Biochemist: The target is holo-[acyl-carrier-protein] synthase from Nitrobacteraceae.

Target sequence: MMVLGHGVDLVDVESIRRWIEDPRDPLVSRCFNAEEITEIGEGSDRVERLAGRFAAKEAVLKALGTGYGAGISFKDVVVRRNAGCPPEVVLRGGAASAAAAMGVIDWKLSISHAGGMSIASAIALGVPPQSAHPAEGPR

Starting minibinder: MTKKLREDYKELGKLQRRLAYVNRALASGKPSAADVKALKADRIMIERFLRIIRHSIAEQLAQ

Predicted complex (target, then binder):
Amino acid sequence: MMVLGHGVDLVDVESIRRWIEDPRDPLVSRCFNAEEITEIGEGSDRVERLAGRFAAKEAVLKALGTGYGAGISFKDVVVRRNAGCPPEVVLRGGAASAAAAMGVIDWKLSISHAGGMSIASAIALGVPPQSAHPAEGPR
Amino acid sequence: MTKKLREDYKELGKLQRRLAYVNRALASGKPSAADVKALKADRIMIERFLRIIRHSIAEQLAQ
Repeated sequence: MMVLGHGVDLVDVESIRRWIEDPRDPLVSRCFNAEEITEIGEGSDRVERLAGRFAAKEAVLKALGTGYGAGISFKDVVVRRNAGCPPEVVLRGGAASAAAAMGVIDWKLSISHAGGMSIASAIALGVPPQSAHPAEGPR
Repeated sequence: MTKKLREDYKELGKLQRRLAYVNRALASGKPSAADVKALKADRIMIERFLRIIRHSIAEQLAQ
């Protein structure tokens, strides 16, 4: 299994706070699915969790090499956290199709917070689609 | 034009004006080093949201 892509993204938590505190702008609902919003909840660390997931979505899109809107929606990248587990990446729609075309089987996602910043690292793991094109020459 | 599309264009306009302000401030050379850092952070976020809004508009226009 090989590294097929790697993305890193850094997000300023205060920038996220300013945007989510603007009641005129529903950008949170444009970036996050209802299930994600519910999972993040309403606690005092909500802004930091939103910033971390925003960074994670960006990191995944960078790892796919699709950062210029090639029919891939930001909401296609879903970050989930099962109790006691690291965050997981679930891809939908165009993002899932792009990952499959690259041969991605698994993701390693890490999110960290310090100094008013959130950082996410996403590593795409899998097998290049060379198995669909026989190796050069006989077998 | 649908309500959603009209709202998206309104958000696009607001983001474009905020970006123009940030770019003018950065080009002026007047902000302190701390203010430059904050302005650059704002620019990064504005550009990210512009990408998201433009994608939403493009999807709606393709329907």

Structural biologist: All structures and binding changes here are computed predictions, not experimental observations.

Biochemist: The first design is Ile53Asp, in the binder's second helix, where isoleucine rests against the target's Arg30. What happens?

Structural biologist: It comes out about level in the prediction, so the starting design remains the incumbent. Aspartate forms a salt bridge with Arg30, which may only repay the loss of nonpolar contact and the cost of drawing a charge out of water.

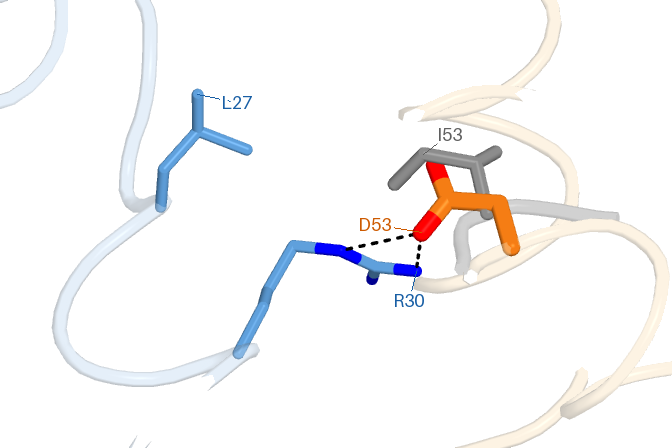
Ile53Asp beside the target's Leu27 and Arg30, with the old side chain gray, the new one orange and target residues blue. These views use one predicted model apiece and draw its polar contacts as dashes; a bond that most other predictions lack is treated as absent in the text.

Biochemist: What about Phe49Tyr? That second-helix ring sits among the target's Trp19, Leu27, Cys31 and Phe54.

Structural biologist: The modelled interface is essentially no better or worse, and phenylalanine stays. Tyrosine hydrogen-bonds to the target backbone at Pro26 and Leu27 and touches Trp19 and Arg30, but leaves Cys31 and Phe54. The polar gains seem to offset the lost hydrophobic packing.

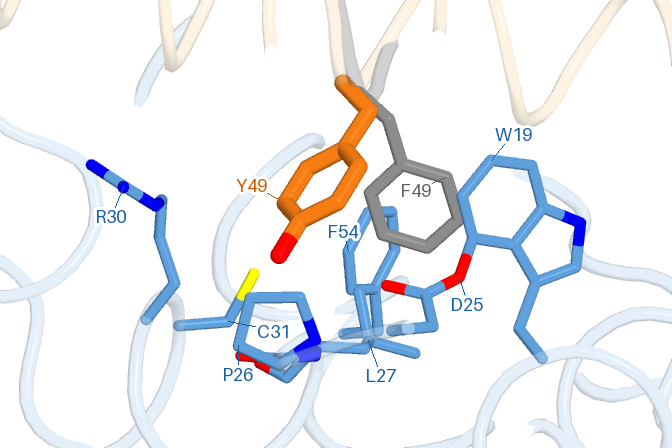
Phe49Tyr with the target's Trp19, Pro26, Leu27, Arg30, Cys31 and Phe54.

Biochemist: In the first helix, Lys4 only grazes the target's Arg30. How does Lys4Ser fare?

Structural biologist: It is superior by the score and becomes the incumbent. Serine hydrogen-bonds to Arg30. Replacing a positive charge near an arginine with a small group that can accept a hydrogen bond is probably what helps.

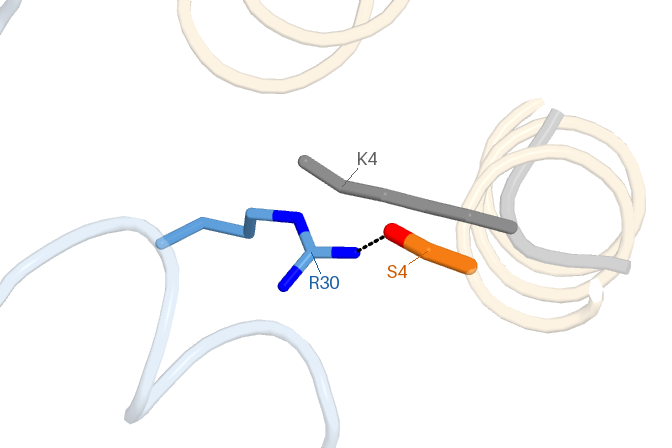
Lys4Ser beside the target's Arg30.

Biochemist: In this incumbent, Ile53 lies against the target's Leu27. And with Ile53Thr?

Structural biologist: The design comes out behind in the prediction. Threonine makes only glancing contact with the target's Arg30, and the binder's Ser4 loses its hydrogen bond. It apparently gives up isoleucine's packing without the compensating salt bridge that aspartate offers.

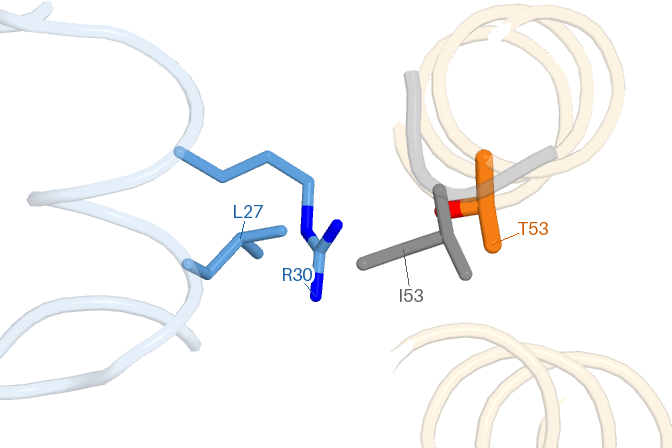
Ile53Thr with the target's Leu27 and Arg30.

Biochemist: Arg51, in the second helix, pairs with the target's Glu58 and leans on its Tyr68. What does Arg51Trp do?

Structural biologist: The modelled interface deteriorates. Tryptophan finds no lasting contact with the target, and the hydrogen bond from the binder's Ser4 goes too. The bulky, rigid ring may be unable to settle against Tyr68 as arginine does.

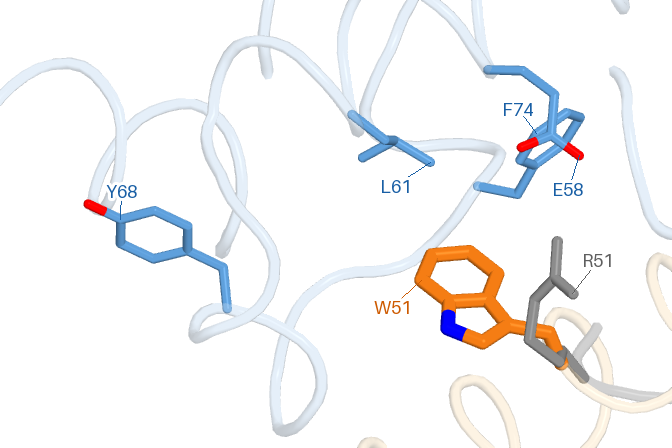
Arg51Trp with the target's Glu58, Leu61, Tyr68 and Phe74.

Biochemist: Take Asp8Leu + Ile53Glu. The first-helix Asp8 forms a salt bridge with the target's Arg30, and Ile53 touches its Leu27.

Structural biologist: That is inferior by the score, and the binder's placement is too uncertain to describe new contacts. Losing the Asp8 charge pair is a plausible cause, but the two mutations cannot be separated.

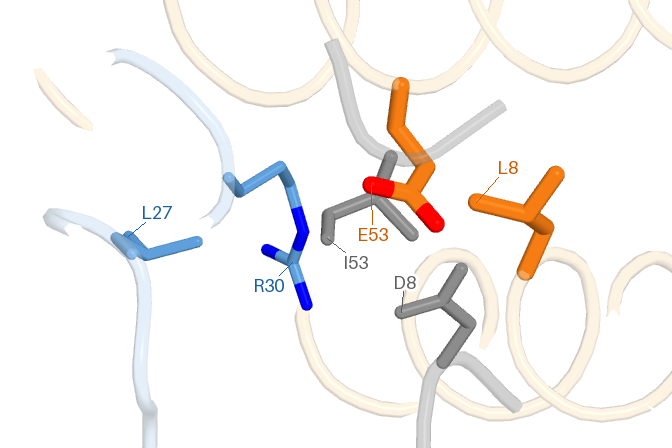
Asp8Leu + Ile53Glu near the target's Leu27 and Arg30.

Biochemist: Ala41, in the second helix, has no consistent contact with the target. What comes of Ala41Leu?

Structural biologist: It comes out far ahead in the prediction, giving a new incumbent with Ser4 and Leu41. Leucine reaches the target's Asp12, presumably covering surface that alanine is too short to use. The first helix also gains contacts: the Ser4 backbone with the target's Arg30, Glu7 with its Pro26, and Lys14 in a salt bridge with its Asp25. The whole binder may be seated better.

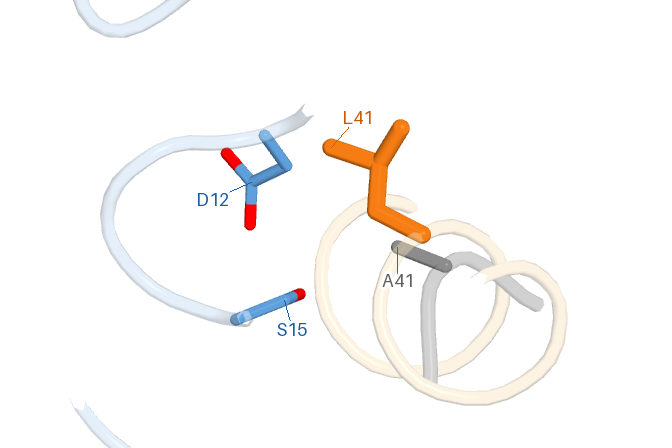
Ala41Leu with the target's Asp12 and Ser15.

Biochemist: Next is His55Ser + Glu59Trp, late in the second helix. His55 hydrogen-bonds to the backbone of the target's Ile72 and rests on its Ser73, which Glu59 just brushes.

Structural biologist: By the score it is far inferior. Serine keeps the backbone bond but loses Ser73, while tryptophan lies against the target's Gly71 and bonds to its backbone. Meanwhile the binder's Ser4 and Glu7 lose contacts, so engaging this loop differently may unseat the first helix. Either mutation could be responsible.

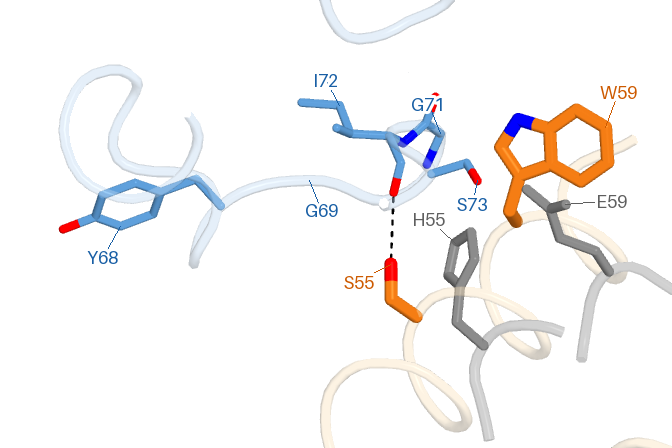
His55Ser + Glu59Trp beside the target's Tyr68, Gly69, Gly71, Ile72 and Ser73.

Biochemist: And Ser4Gln + Glu7Gln? Ser4 hydrogen-bonds to the target's Arg30, while Glu7 forms a salt bridge with it and touches the target's Pro26.

Structural biologist: The modelled interface deteriorates sharply. Both glutamines hardly reach Arg30, and the binder's Lys14 loses its salt bridge. Together the mutations remove a short hydrogen-bonding partner and a negative charge, which likely loosens the hold on that arginine, though their shares are unknown.

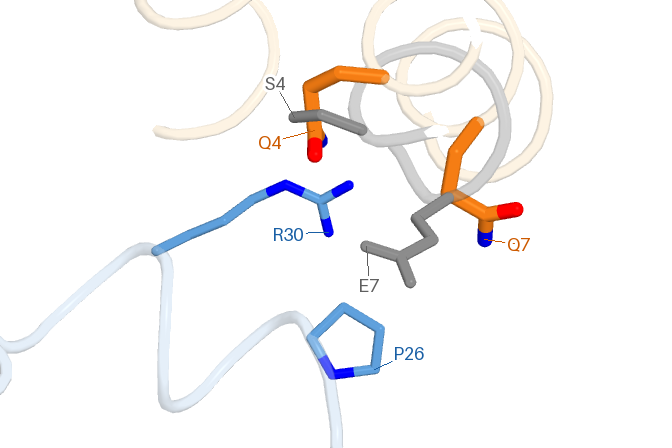
Ser4Gln + Glu7Gln with the target's Pro26 and Arg30.

Biochemist: Consider Leu41Phe + Ile52Leu. Leu41 covers the target's Asp12, and Ile52 nestles among its Arg30, Cys31, Phe54, Tyr68 and Phe74.

Structural biologist: This falls far behind in the prediction. The binder shifts, with Phe41 now on the target's Ser15 and Leu52 keeping only Tyr68 and Phe74. Its Arg18 gains salt bridges to the target's Asp22 and Asp25, but its Ser4 and Glu7 lose contacts. Both mutations are hydrophobic swaps, so shape probably matters at one or both positions.

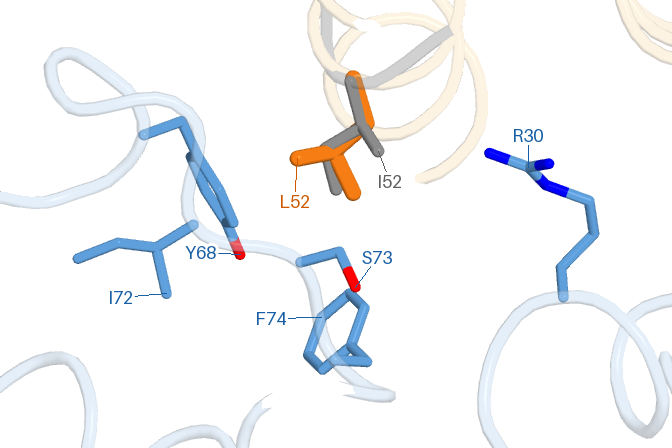
Ile52Leu, with the old binder laid onto the new pose, near the target's Arg30, Tyr68, Ile72, Ser73 and Phe74.

Biochemist: Asp8 and Lys14 form salt bridges with the target's Arg30 and Asp25, respectively. How does Asp8Asn + Lys14Asp compare?

Structural biologist: It is inferior by the score, by a wide margin. Asn8 keeps a hydrogen bond to Arg30, Asp14 has no stable partner, and the binder's Ser4 loses its bonds. The binder's Glu11 now pairs with Arg30, evidently without making up the difference. Neutralizing one charge and reversing the other probably spoils the electrostatic match.

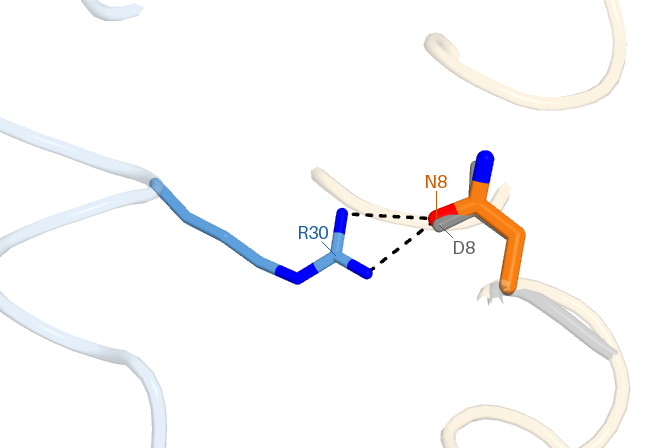
Asp8Asn, with the old binder laid onto the new pose, beside the target's Arg30.

Biochemist: Leu15, in the first helix, lies against the target's Trp19. What about Leu15Ala?

Structural biologist: The modelled interface deteriorates greatly. Alanine scarcely reaches the tryptophan, and the binder's Glu7 and Lys14 lose their salt bridges. Leucine's nonpolar bulk seems both to cover the ring and to position the helix for those charge pairs.

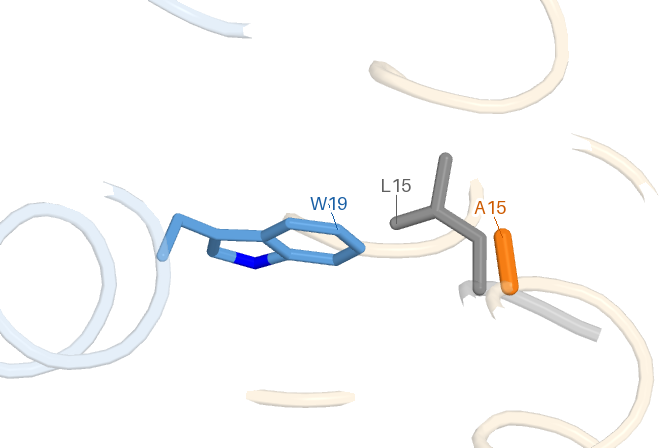
Leu15Ala beside the target's Trp19.

Biochemist: Now Arg51Pro + Glu59Lys. In the incumbent, Arg51 rests on the target's Tyr68 and Glu59 skims its Ser73.

Structural biologist: The pair comes out behind in the prediction. Neither new residue holds a contact with the target, and the binder's Lys14 loses its salt bridge. Proline gives up Tyr68 and may distort the helix, since it lacks a backbone amide hydrogen, but the lysine could contribute too.

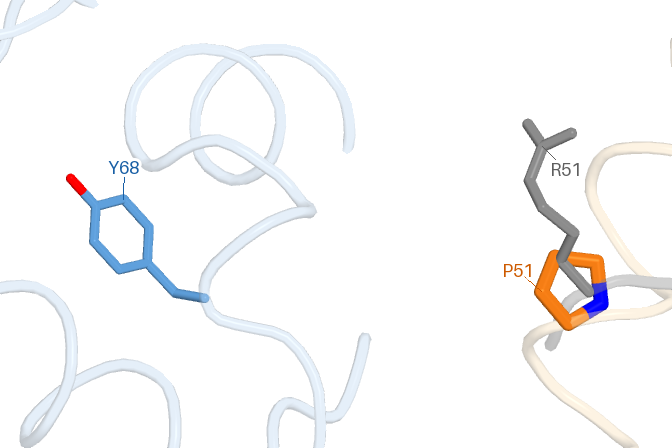
Arg51Pro beside the target's Tyr68.

Biochemist: What does Leu15Asp do in place of leucine's contact with the target's Trp19?

Structural biologist: By the score, the design is much inferior. Aspartate only brushes the target's Trp19 and Arg30, forming no salt bridge, and the binder's Ser4 and Glu7 lose contacts. Taken with alanine, this suggests the position needs a sizeable hydrophobic side chain.

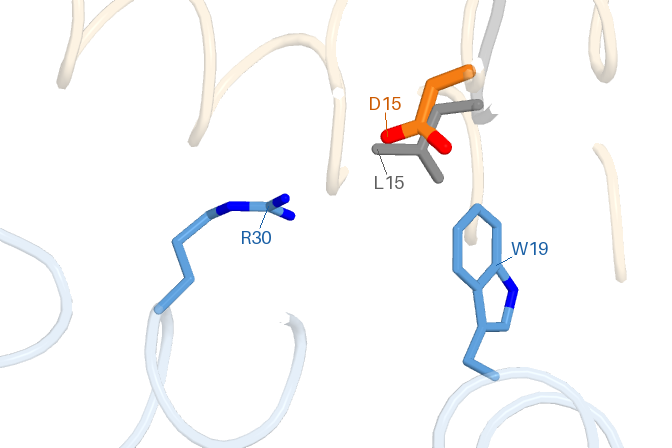
Leu15Asp with the target's Trp19 and Arg30.

Biochemist: Then Phe49Ala + Ile52Val. Phe49 contacts the target's Trp19, Ile20, Leu27, Cys31 and Phe54, and Ile52 its Arg30, Cys31, Phe54, Tyr68 and Phe74.

Structural biologist: The prediction puts it a long way behind. Ala49 keeps only Trp19 and Leu27, while Val52 touches Leu27, Arg30 and Cys31 but none of the aromatic rings. The binder's Leu15 and Arg18 also come off Trp19. Shrinking both side chains probably leaves the hydrophobic center underfilled.

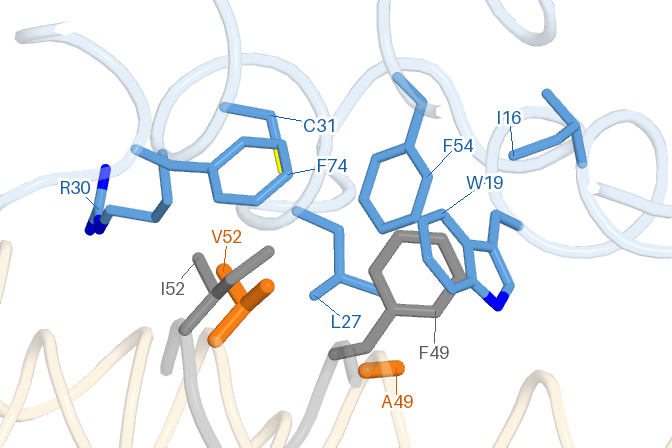
Phe49Ala + Ile52Val with the target's Ile16, Trp19, Leu27, Arg30, Cys31, Phe54 and Phe74.

Biochemist: What about Met45Gln + Arg48Lys, in the second helix? Met45 touches the target's Val11, Ser15, Ile16 and Phe54. Arg48 pairs with the target's Asp9 and Glu58, bonds to its Leu10 backbone and lies on its Phe54, but is near its Lys62.

Structural biologist: The modelled interface improves, and both mutations join the incumbent. Gln45 keeps all those contacts except Val11. Lys48 keeps Asp9, Leu10 and Phe54, touches Glu58 without a salt bridge, and is no longer close to Lys62. The binder's Asp42 gains a hydrogen bond to the target's Ser15. Less repulsion from Lys62 may help, but neither mutation can be credited alone.

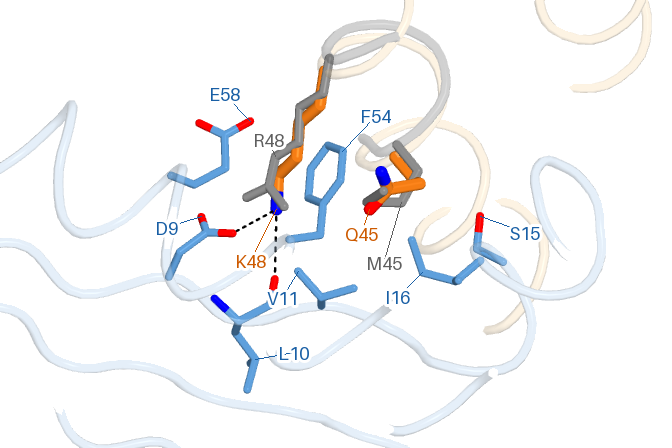
Met45Gln + Arg48Lys with the target's Asp9, Leu10, Val11, Ser15, Ile16, Phe54 and Glu58.

Biochemist: Here Arg51 pairs with the target's Glu58 and touches its Tyr68. How does Arg51Asn fare?

Structural biologist: The two are about even by the score, so arginine stays. Asparagine loses the salt bridge but keeps Tyr68, which the binder's His55 now touches too. Since tryptophan and proline both lose Tyr68, that contact may matter more than the charge.

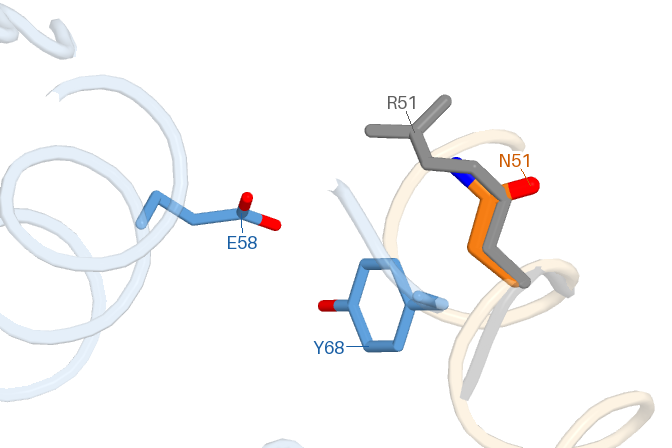
Arg51Asn with the target's Glu58 and Tyr68.

Biochemist: Which design is best overall?

Structural biologist: The one carrying Lys4Ser + Ala41Leu + Met45Gln + Arg48Lys. It is far superior to the start by the score, and its interface is predicted with confidence.

Final sequence: MTKSLREDYKELGKLQRRLAYVNRALASGKPSAADVKALKLDRIQIEKFLRIIRHSIAEQLAQ

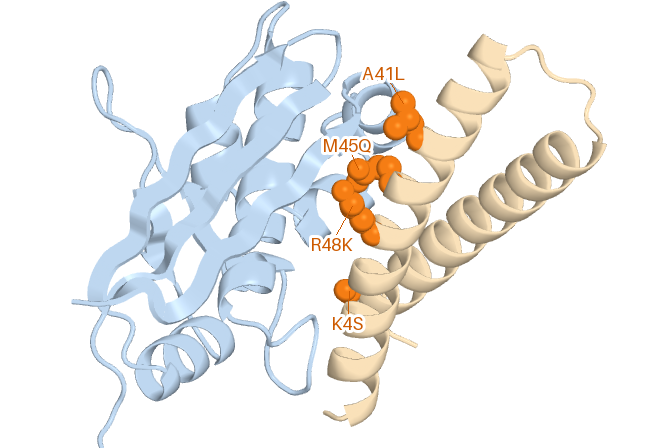
The final complex, with the target pale blue, the binder pale orange and the side chains that differ from the start as orange spheres.

Biochemist: So what does this target want from a binder?

Structural biologist: The predictions favor a well-filled hydrophobic center: the binder's Leu15 on the target's Trp19, with Phe49 and Ile52 over the target patch around Cys31 and Phe54. Tyrosine is tolerated at binder position 49, and leucine at 41 extends the interface to the target's Asp12.

Around that center, they favor a small hydrogen-bonding residue at binder position 4 and acids at 7 and 8, all facing the target's Arg30, with Lys14 opposite its Asp25. Gln45 and Lys48 are favored as a pair, the lysine meeting the target's Asp9. Binder position 51 accepts arginine or asparagine against the target's Tyr68, and His55 meets the target's loop at Ile72 and Ser73.

They disfavor small or acidic residues at binder position 15, tryptophan at 51 and threonine at 53. Judging from paired mutations, it also seems best to avoid proline at 51, shrinking or reshaping the hydrophobic center, and stripping the first helix of its salt bridges. A new polar bond is not enough for a predicted gain when it costs packing or contacts elsewhere.